# A nanobody against a secreted Streptomyces protein

The starting design was a nanobody (VHH) that rested all three CDR loops on a secreted protein from Streptomyces, over a patch of acidic and aromatic side chains. Nothing here comes from measurement: the structures and the effects of the substitutions are all predictions.

Target sequence: MKIRRTLTAAVMLGASAVVPTAGAAVAASAPASAARIAAVDCDWDIEGREGIRHMHYKAGATFRGGPYSECDGYKQPNQGWAHATCYYYNPARGTKWFWSPDWTSWVYSGNVTFPYGDEPTRRC

Starting nanobody: QVQLQESGGGLVQAGGSLRVSCAASGRKKRIFAMAWFRQAPGKEREFLAAMIANIIAKYGDSVRGRFTISRDYAKNSVDLQLDGLRPEDTAVYYCAAKSKVTLDVGESDFDYWGQGTQVTVSS

The two are predicted to dock like this:
Amino acid sequence: MKIRRTLTAAVMLGASAVVPTAGAAVAASAPASAARIAAVDCDWDIEGREGIRHMHYKAGATFRGGPYSECDGYKQPNQGWAHATCYYYNPARGTKWFWSPDWTSWVYSGNVTFPYGDEPTRRC
Amino acid sequence: QVQLQESGGGLVQAGGSLRVSCAASGRKKRIFAMAWFRQAPGKEREFLAAMIANIIAKYGDSVRGRFTISRDYAKNSVDLQLDGLRPEDTAVYYCAAKSKVTLDVGESDFDYWGQGTQVTVSS
């Protein structure tokens, strides 16, 4: 007897979709700083989680203790996602940085994108 | 300065469980990672577990599968669940924290230390 039960494999057509493909490139470093000036704050914490945006970071993006290229940090081995809440703009160096509460750390704007919306508009 | 306070230690029978907690307080710097260590009499301090960047849990080999680290976001604290306790787990359990943005979890990588809480496991 019979019943042939058939399962057609549901082909997962992963419509791509999702992620803009611009810039699967190697992460960029922050612009070289000529600062031999006063020590920068590499231990800068931002309270609050208002204004969360979904941030995609490149492989090689470094998450640092402060929004300055002088600060040590963790270089991400893989691309990934994190939350970002606010930005810091350094007019002397022309650099913009985002605070990530997930990593309690800062990342240079050249190493991240916001494919699903706007980047953070609140100044830290 | 970050101040760390442990709680939850005590006496328990072998095979039993305890939960130790660590709360960070005071005027604090940015905390990147919090960890648990222990020290038994006559032994060096031993790494148990760490919560890094609020998202990565690491475990020492001697406690893998028996201890679980977790973060309590509401209390700004980190807890260690101690299951399957044995007499050789008897030690002072220390909470530690660091601000440096690295994944290293050696004893010398942590700048702030609690006073410790005693865990005693009876036969």

Numbering runs sequentially along each chain, without an antibody scheme. In CDR1, K29 formed a salt bridge with target D43, while R30 lay against target D43 and G65 and hydrogen-bonded to the backbone of target T104. F32 of CDR1 joined A53, I55 and I56 of CDR2 around target W103. From CDR3, V101 contacted target G73 and Y74, and L103 leaned on the same tyrosine.

## CDR3 near the target's aspartates

Trial 1 made the substitution S99T in CDR3, and the design ranked about the same. Serine only grazed target D43, and so did threonine, whose extra methyl group apparently found little to do. Binder R30 gained contact with target W44 and a hydrogen bond to the backbone of target G65, but the starting design remained the running best.

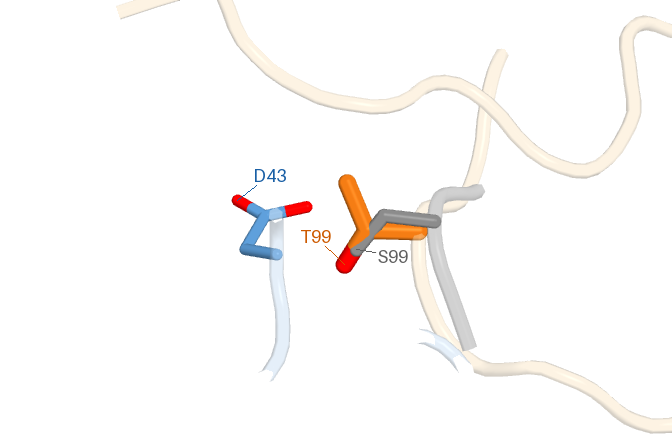
S99T beside target D43, with the old side chain in gray, the new one in orange and the target in blue. Dashes in these pictures mark polar contacts in a single prediction; the description keeps to bonds found in a majority of the models.

Trial 2 combined S99V and K100G, which were predicted to destabilize the complex greatly. The original residues had only brushed target D43 and D72, respectively, yet the variant could not be placed reliably on the target. Such light contacts do not explain the loss. A branched valine next to a flexible glycine may have altered the shape of CDR3.

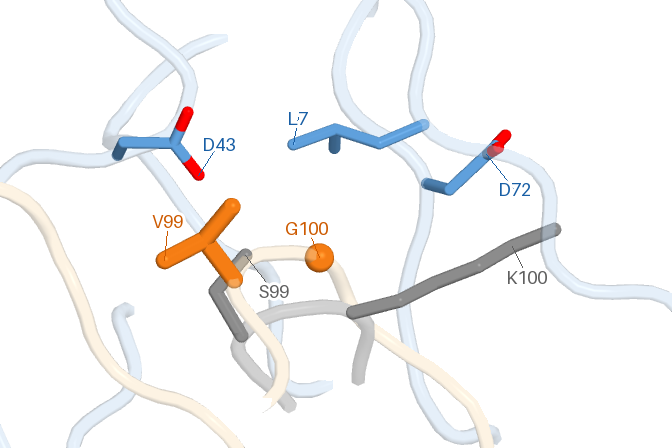
S99V and K100G with target L7, D43 and D72.

## Around target W103 and D43

Trial 3, I55Y in CDR2, ranked lower. Isoleucine had sat against target W103, whereas the tyrosine variant had no dependable binding position. Aromatic rings can stack well on tryptophan, but this spot may suit a smaller aliphatic side chain better.

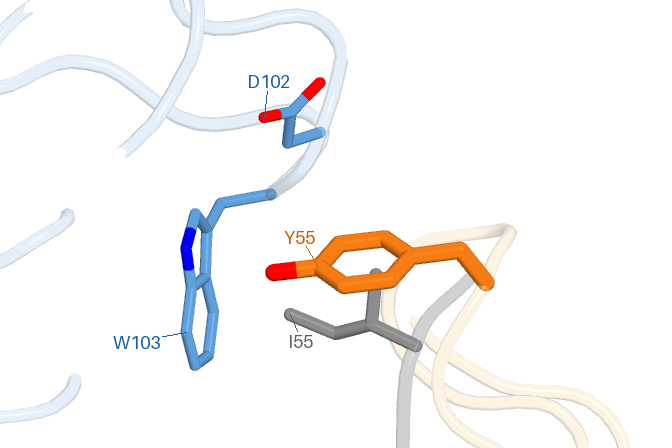
I55Y with target D102 and W103.

In trial 4, K29L and R30S together were predicted to diminish binding sharply. Both basic residues had contacted target D43, and R30 had also reached target G65 and T104. Without them, the nanobody's placement became uncertain. Leucine cannot form a salt bridge and serine lacks arginine's reach, so lost charge pairing and hydrogen bonding are likely causes, although the two effects cannot be separated.

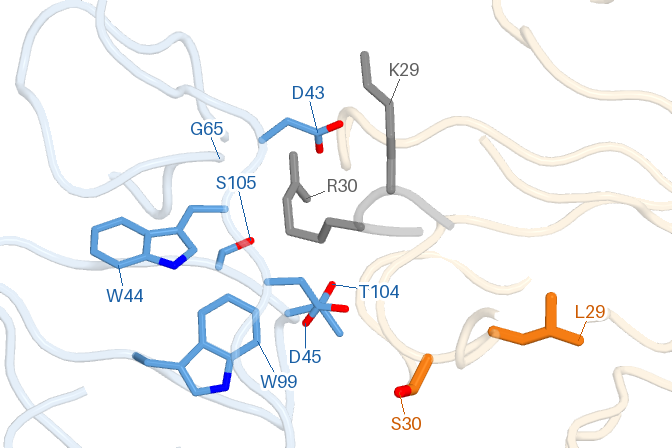
K29L and R30S, laid onto the earlier design's pose, with target residues including D43, G65 and T104.

Trial 5 tested F32Q in CDR1, and the variant ranked lower. Phenylalanine had packed against target W103, and no trustworthy arrangement emerged with glutamine. A flexible polar amide is probably a poor substitute for a flat, nonpolar ring beside the indole.

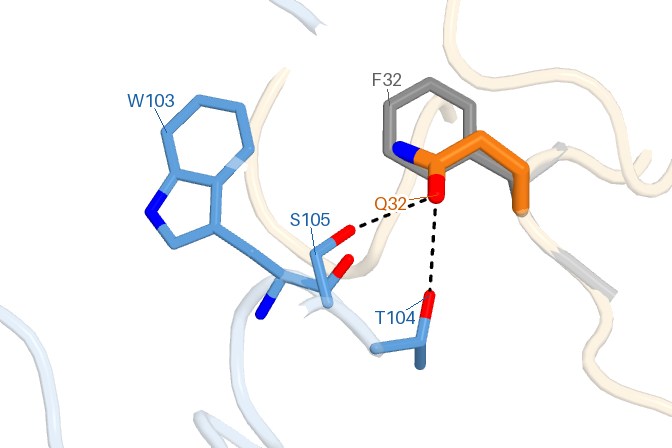
F32Q with target W103, T104 and S105.

Trial 6, I31Q, left the ranking essentially unchanged and was not kept. Isoleucine had skimmed target T104, and glutamine skimmed target D45 instead. This CDR1 position seemed to lie at the rim, where a hydrophobic side chain was not required.

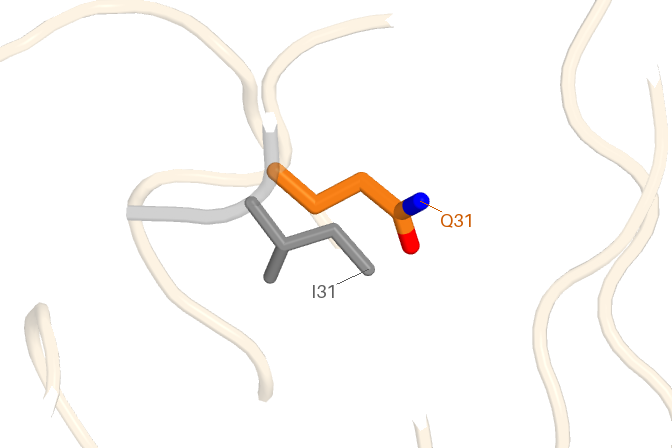
I31Q, with no target residue near enough to be drawn.

Trial 7 paired R30N with V101F and ranked far lower. R30 had engaged target D43, G65 and T104, and V101 had rested on target G73 and Y74. The variant's contacts could not be assigned with confidence. Asparagine lacks arginine's charge and length, and phenylalanine may have crowded the target strand, so either or both could have been responsible.

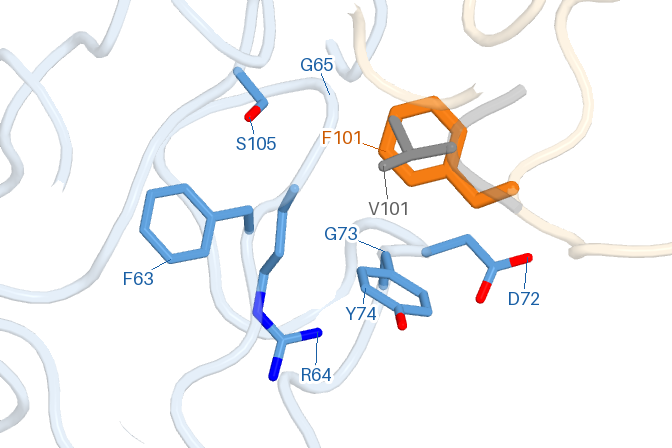
V101F among target residues including G65, G73 and Y74.

## CDR2 along the target loop at D102

Trial 8 introduced N54Q, which was predicted to stabilize the complex. Asparagine had made only glancing contact with target P101, D102 and T104. Glutamine hydrogen-bonded to target R49 and packed against target D102, with which it also shared a backbone-to-backbone hydrogen bond. One extra methylene plausibly brought the same amide chemistry within reach of a partner. This design became the running best.

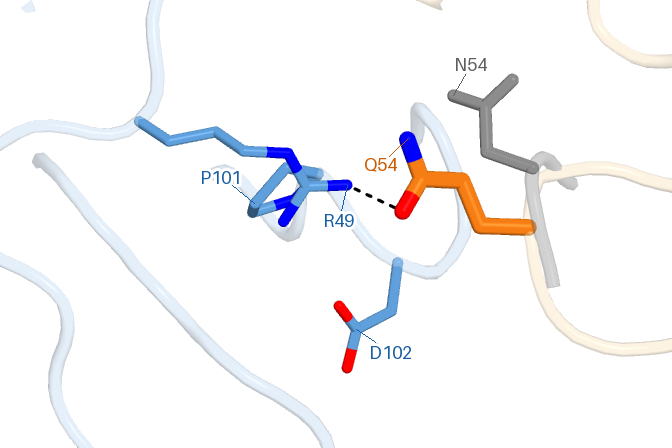
N54Q with target R49, P101 and D102, the old binder laid onto the new pose.

Trial 9 added A53M and I56R to that design, and the result ranked far lower. A53 had lain against target W103, which I56 by now touched only lightly, and the variant had no well-defined docking position. Methionine may have been too large for the space alanine occupied, but the arginine could also have contributed.

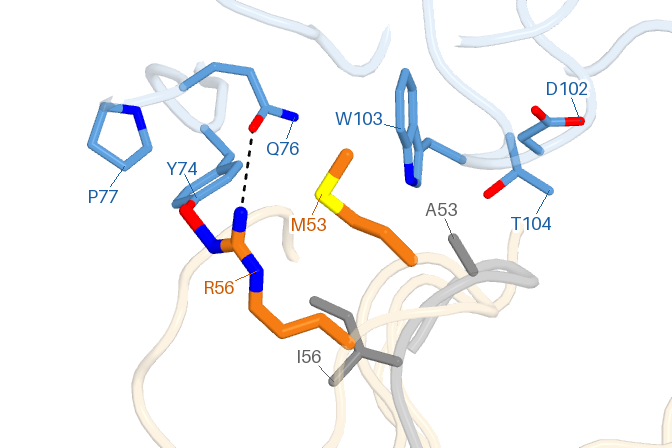
A53M and I56R with target residues including Y74, D102, W103 and T104.

## CDR1 and CDR3 on the acidic and aromatic surfaces

With I31D, trial 10 was predicted to destabilize the complex severely. Isoleucine had been in marginal contact with target D45 and T104, and the aspartate variant could not be positioned reliably. Since neutral glutamine had been tolerated here earlier, the likely problem was negative charge near target D45. Electrostatic repulsion can matter even where side chains hardly meet.

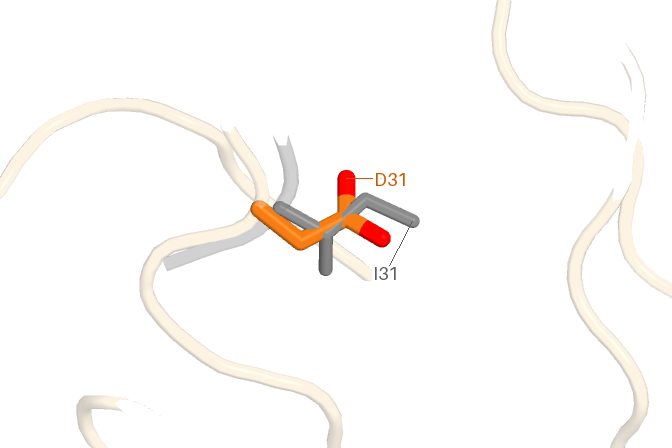
I31D laid onto the earlier design's pose, with no target residue close enough to show.

Trial 11, F32L with S99Q, ranked much lower. F32 had contacted target W103 and S99 had just reached target D43, but the new residues' partners were uncertain. Leucine keeps the hydrophobicity without the ring, so the result fits a preference for an aromatic residue at binder position 32. The accompanying CDR3 change prevents a firm conclusion.

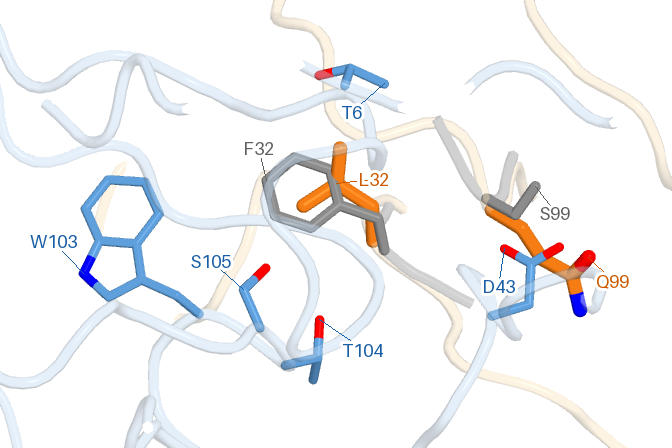
F32L and S99Q with target residues including D43, W103 and T104.

In trial 12, the CDR3 substitution L103W was predicted to diminish binding greatly. Leucine had nestled against target Y74, while the tryptophan variant gave no credible binding geometry. The large, rigid indole probably did not fit where leucine had.

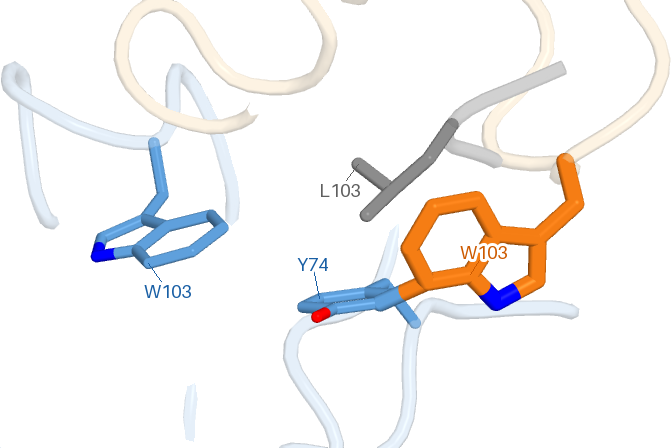
Binder L103W with the target's Y74 and W103.

Trial 13 brought together F32N and I56F and ranked far below the running best. Target W103 had been in close contact with F32 and faint contact with I56, and after the change the interface was unresolved. One reading is that a ring at position 56 could not replace the one removed at 32, though the new ring may have done harm of its own.

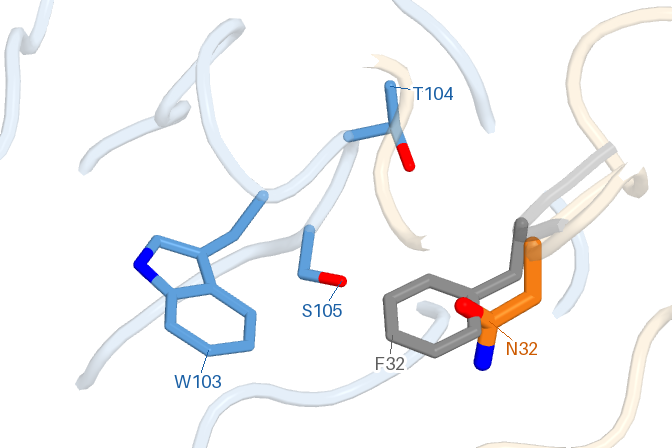
F32N laid onto the earlier design's pose, with target W103, T104 and S105.

## The CDR2 flank and the periphery

Trial 14 made the substitution I56K, which was predicted to boost binding. Where isoleucine had only grazed target W103, lysine packed against it. Lysine can lay its methylene chain along an indole and offer its charge to the ring face, which may explain the fit.

The nanobody also shifted. Its R30 gained a salt bridge with target D43 and hydrogen bonds to the backbones of target C42 and G65, while losing a hydrogen bond to target S105. Binder K29 gave up its salt bridge with target D43, and binder F32 left target W103. The benefit may therefore have come partly from this rearrangement. I56K joined N54Q in the running best.

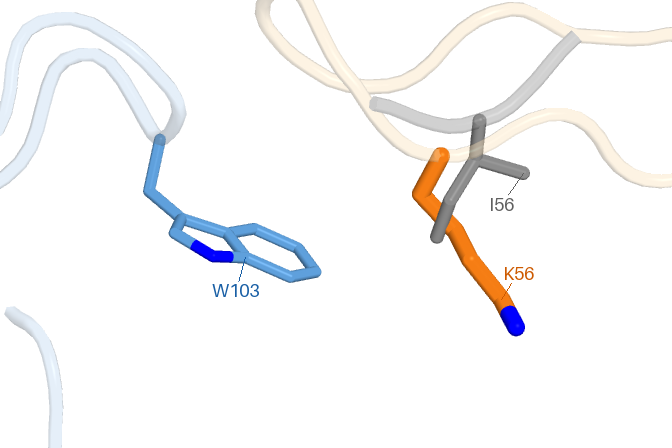
I56K beside target W103.

Trial 15 combined K58E in CDR2 with D109E in CDR3, and the design ranked higher. Neither position held a steady contact with the target before or after, although binder R30 gained a hydrogen bond to the backbone of target W44. Direct contacts do not explain the gain, and neither substitution can be credited alone. Both were carried forward.

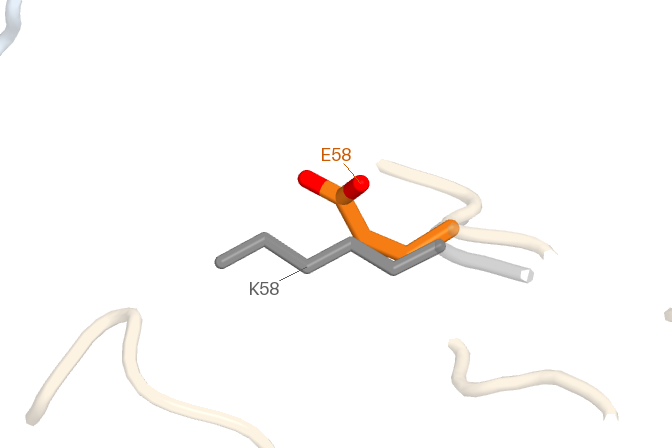
K58E, with no target residue within drawing range.

## CDR3 beside target G65 and Y74

Trial 16, V101M, ranked lower and was not kept. Valine had contacted target G65 and Y74, whereas methionine lay against target R64 and G73. Binder R30 traded its salt bridge with target D43 for one with D45 and gained a hydrogen bond to target T104, but lost those to the backbones of target C42 and W44. The longer side chain seemingly moved the interface enough to disturb CDR1.

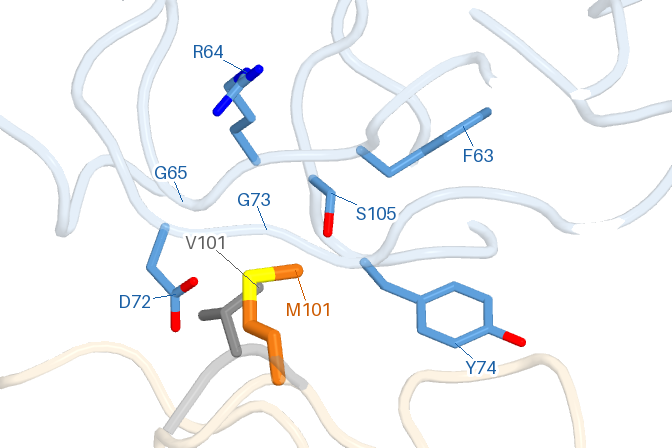
V101M with target residues including R64, G65, G73 and Y74.

## The whole interface

The best design overall came from trial 15. It carried N54Q, I56K, K58E and D109E, ranked far higher than the start, and had a confidently predicted interface.

Final nanobody: QVQLQESGGGLVQAGGSLRVSCAASGRKKRIFAMAWFRQAPGKEREFLAAMIAQIKAEYGDSVRGRFTISRDYAKNSVDLQLDGLRPEDTAVYYCAAKSKVTLDVGESEFDYWGQGTQVTVSS

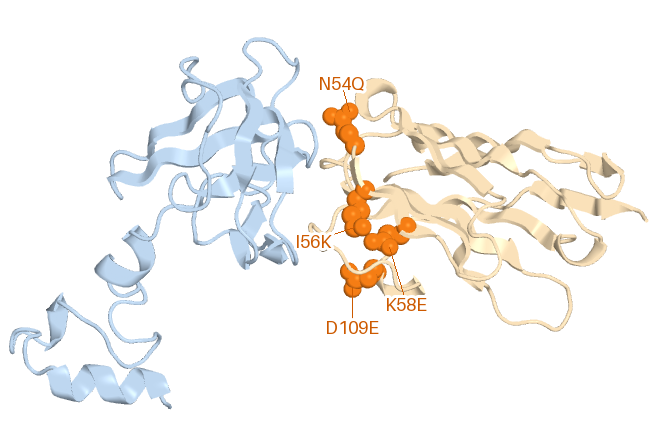
The whole final complex, with the target in pale blue, the binder in pale orange and the side chains of N54Q, I56K, K58E and D109E as orange spheres.

Against the target's acidic loop, the predictions favored long, basic side chains in CDR1. Binder K29 rested on target D43, while R30 formed a salt bridge with it and hydrogen-bonded to the backbones of target C42, W44, G65 and T104. The nanobody's framework Y73 added a hydrogen bond to target D45.

Around target W103, they favored a small A53, an aliphatic I55 and a lysine at 56. Next to these, binder Q54 supplied a long amide, and in the final model it hydrogen-bonded to the backbone of target P101 and kept its backbone pairing with target D102. Target Y74 was covered by the binder's aromatic F32 and the modestly sized, hydrophobic V101 and L103. The glutamates at binder positions 58 and 109 were favored as a pair, for reasons that remained unclear.

The predictions argued against removing the basic pair at binder positions 29 and 30, placing an acid at 31, giving up the ring at 32, or putting larger residues at 55, 101 and 103. The gains traceable to single substitutions came at 54 and 56, where a residue in weak contact was replaced by a longer, flexible one that reached the target.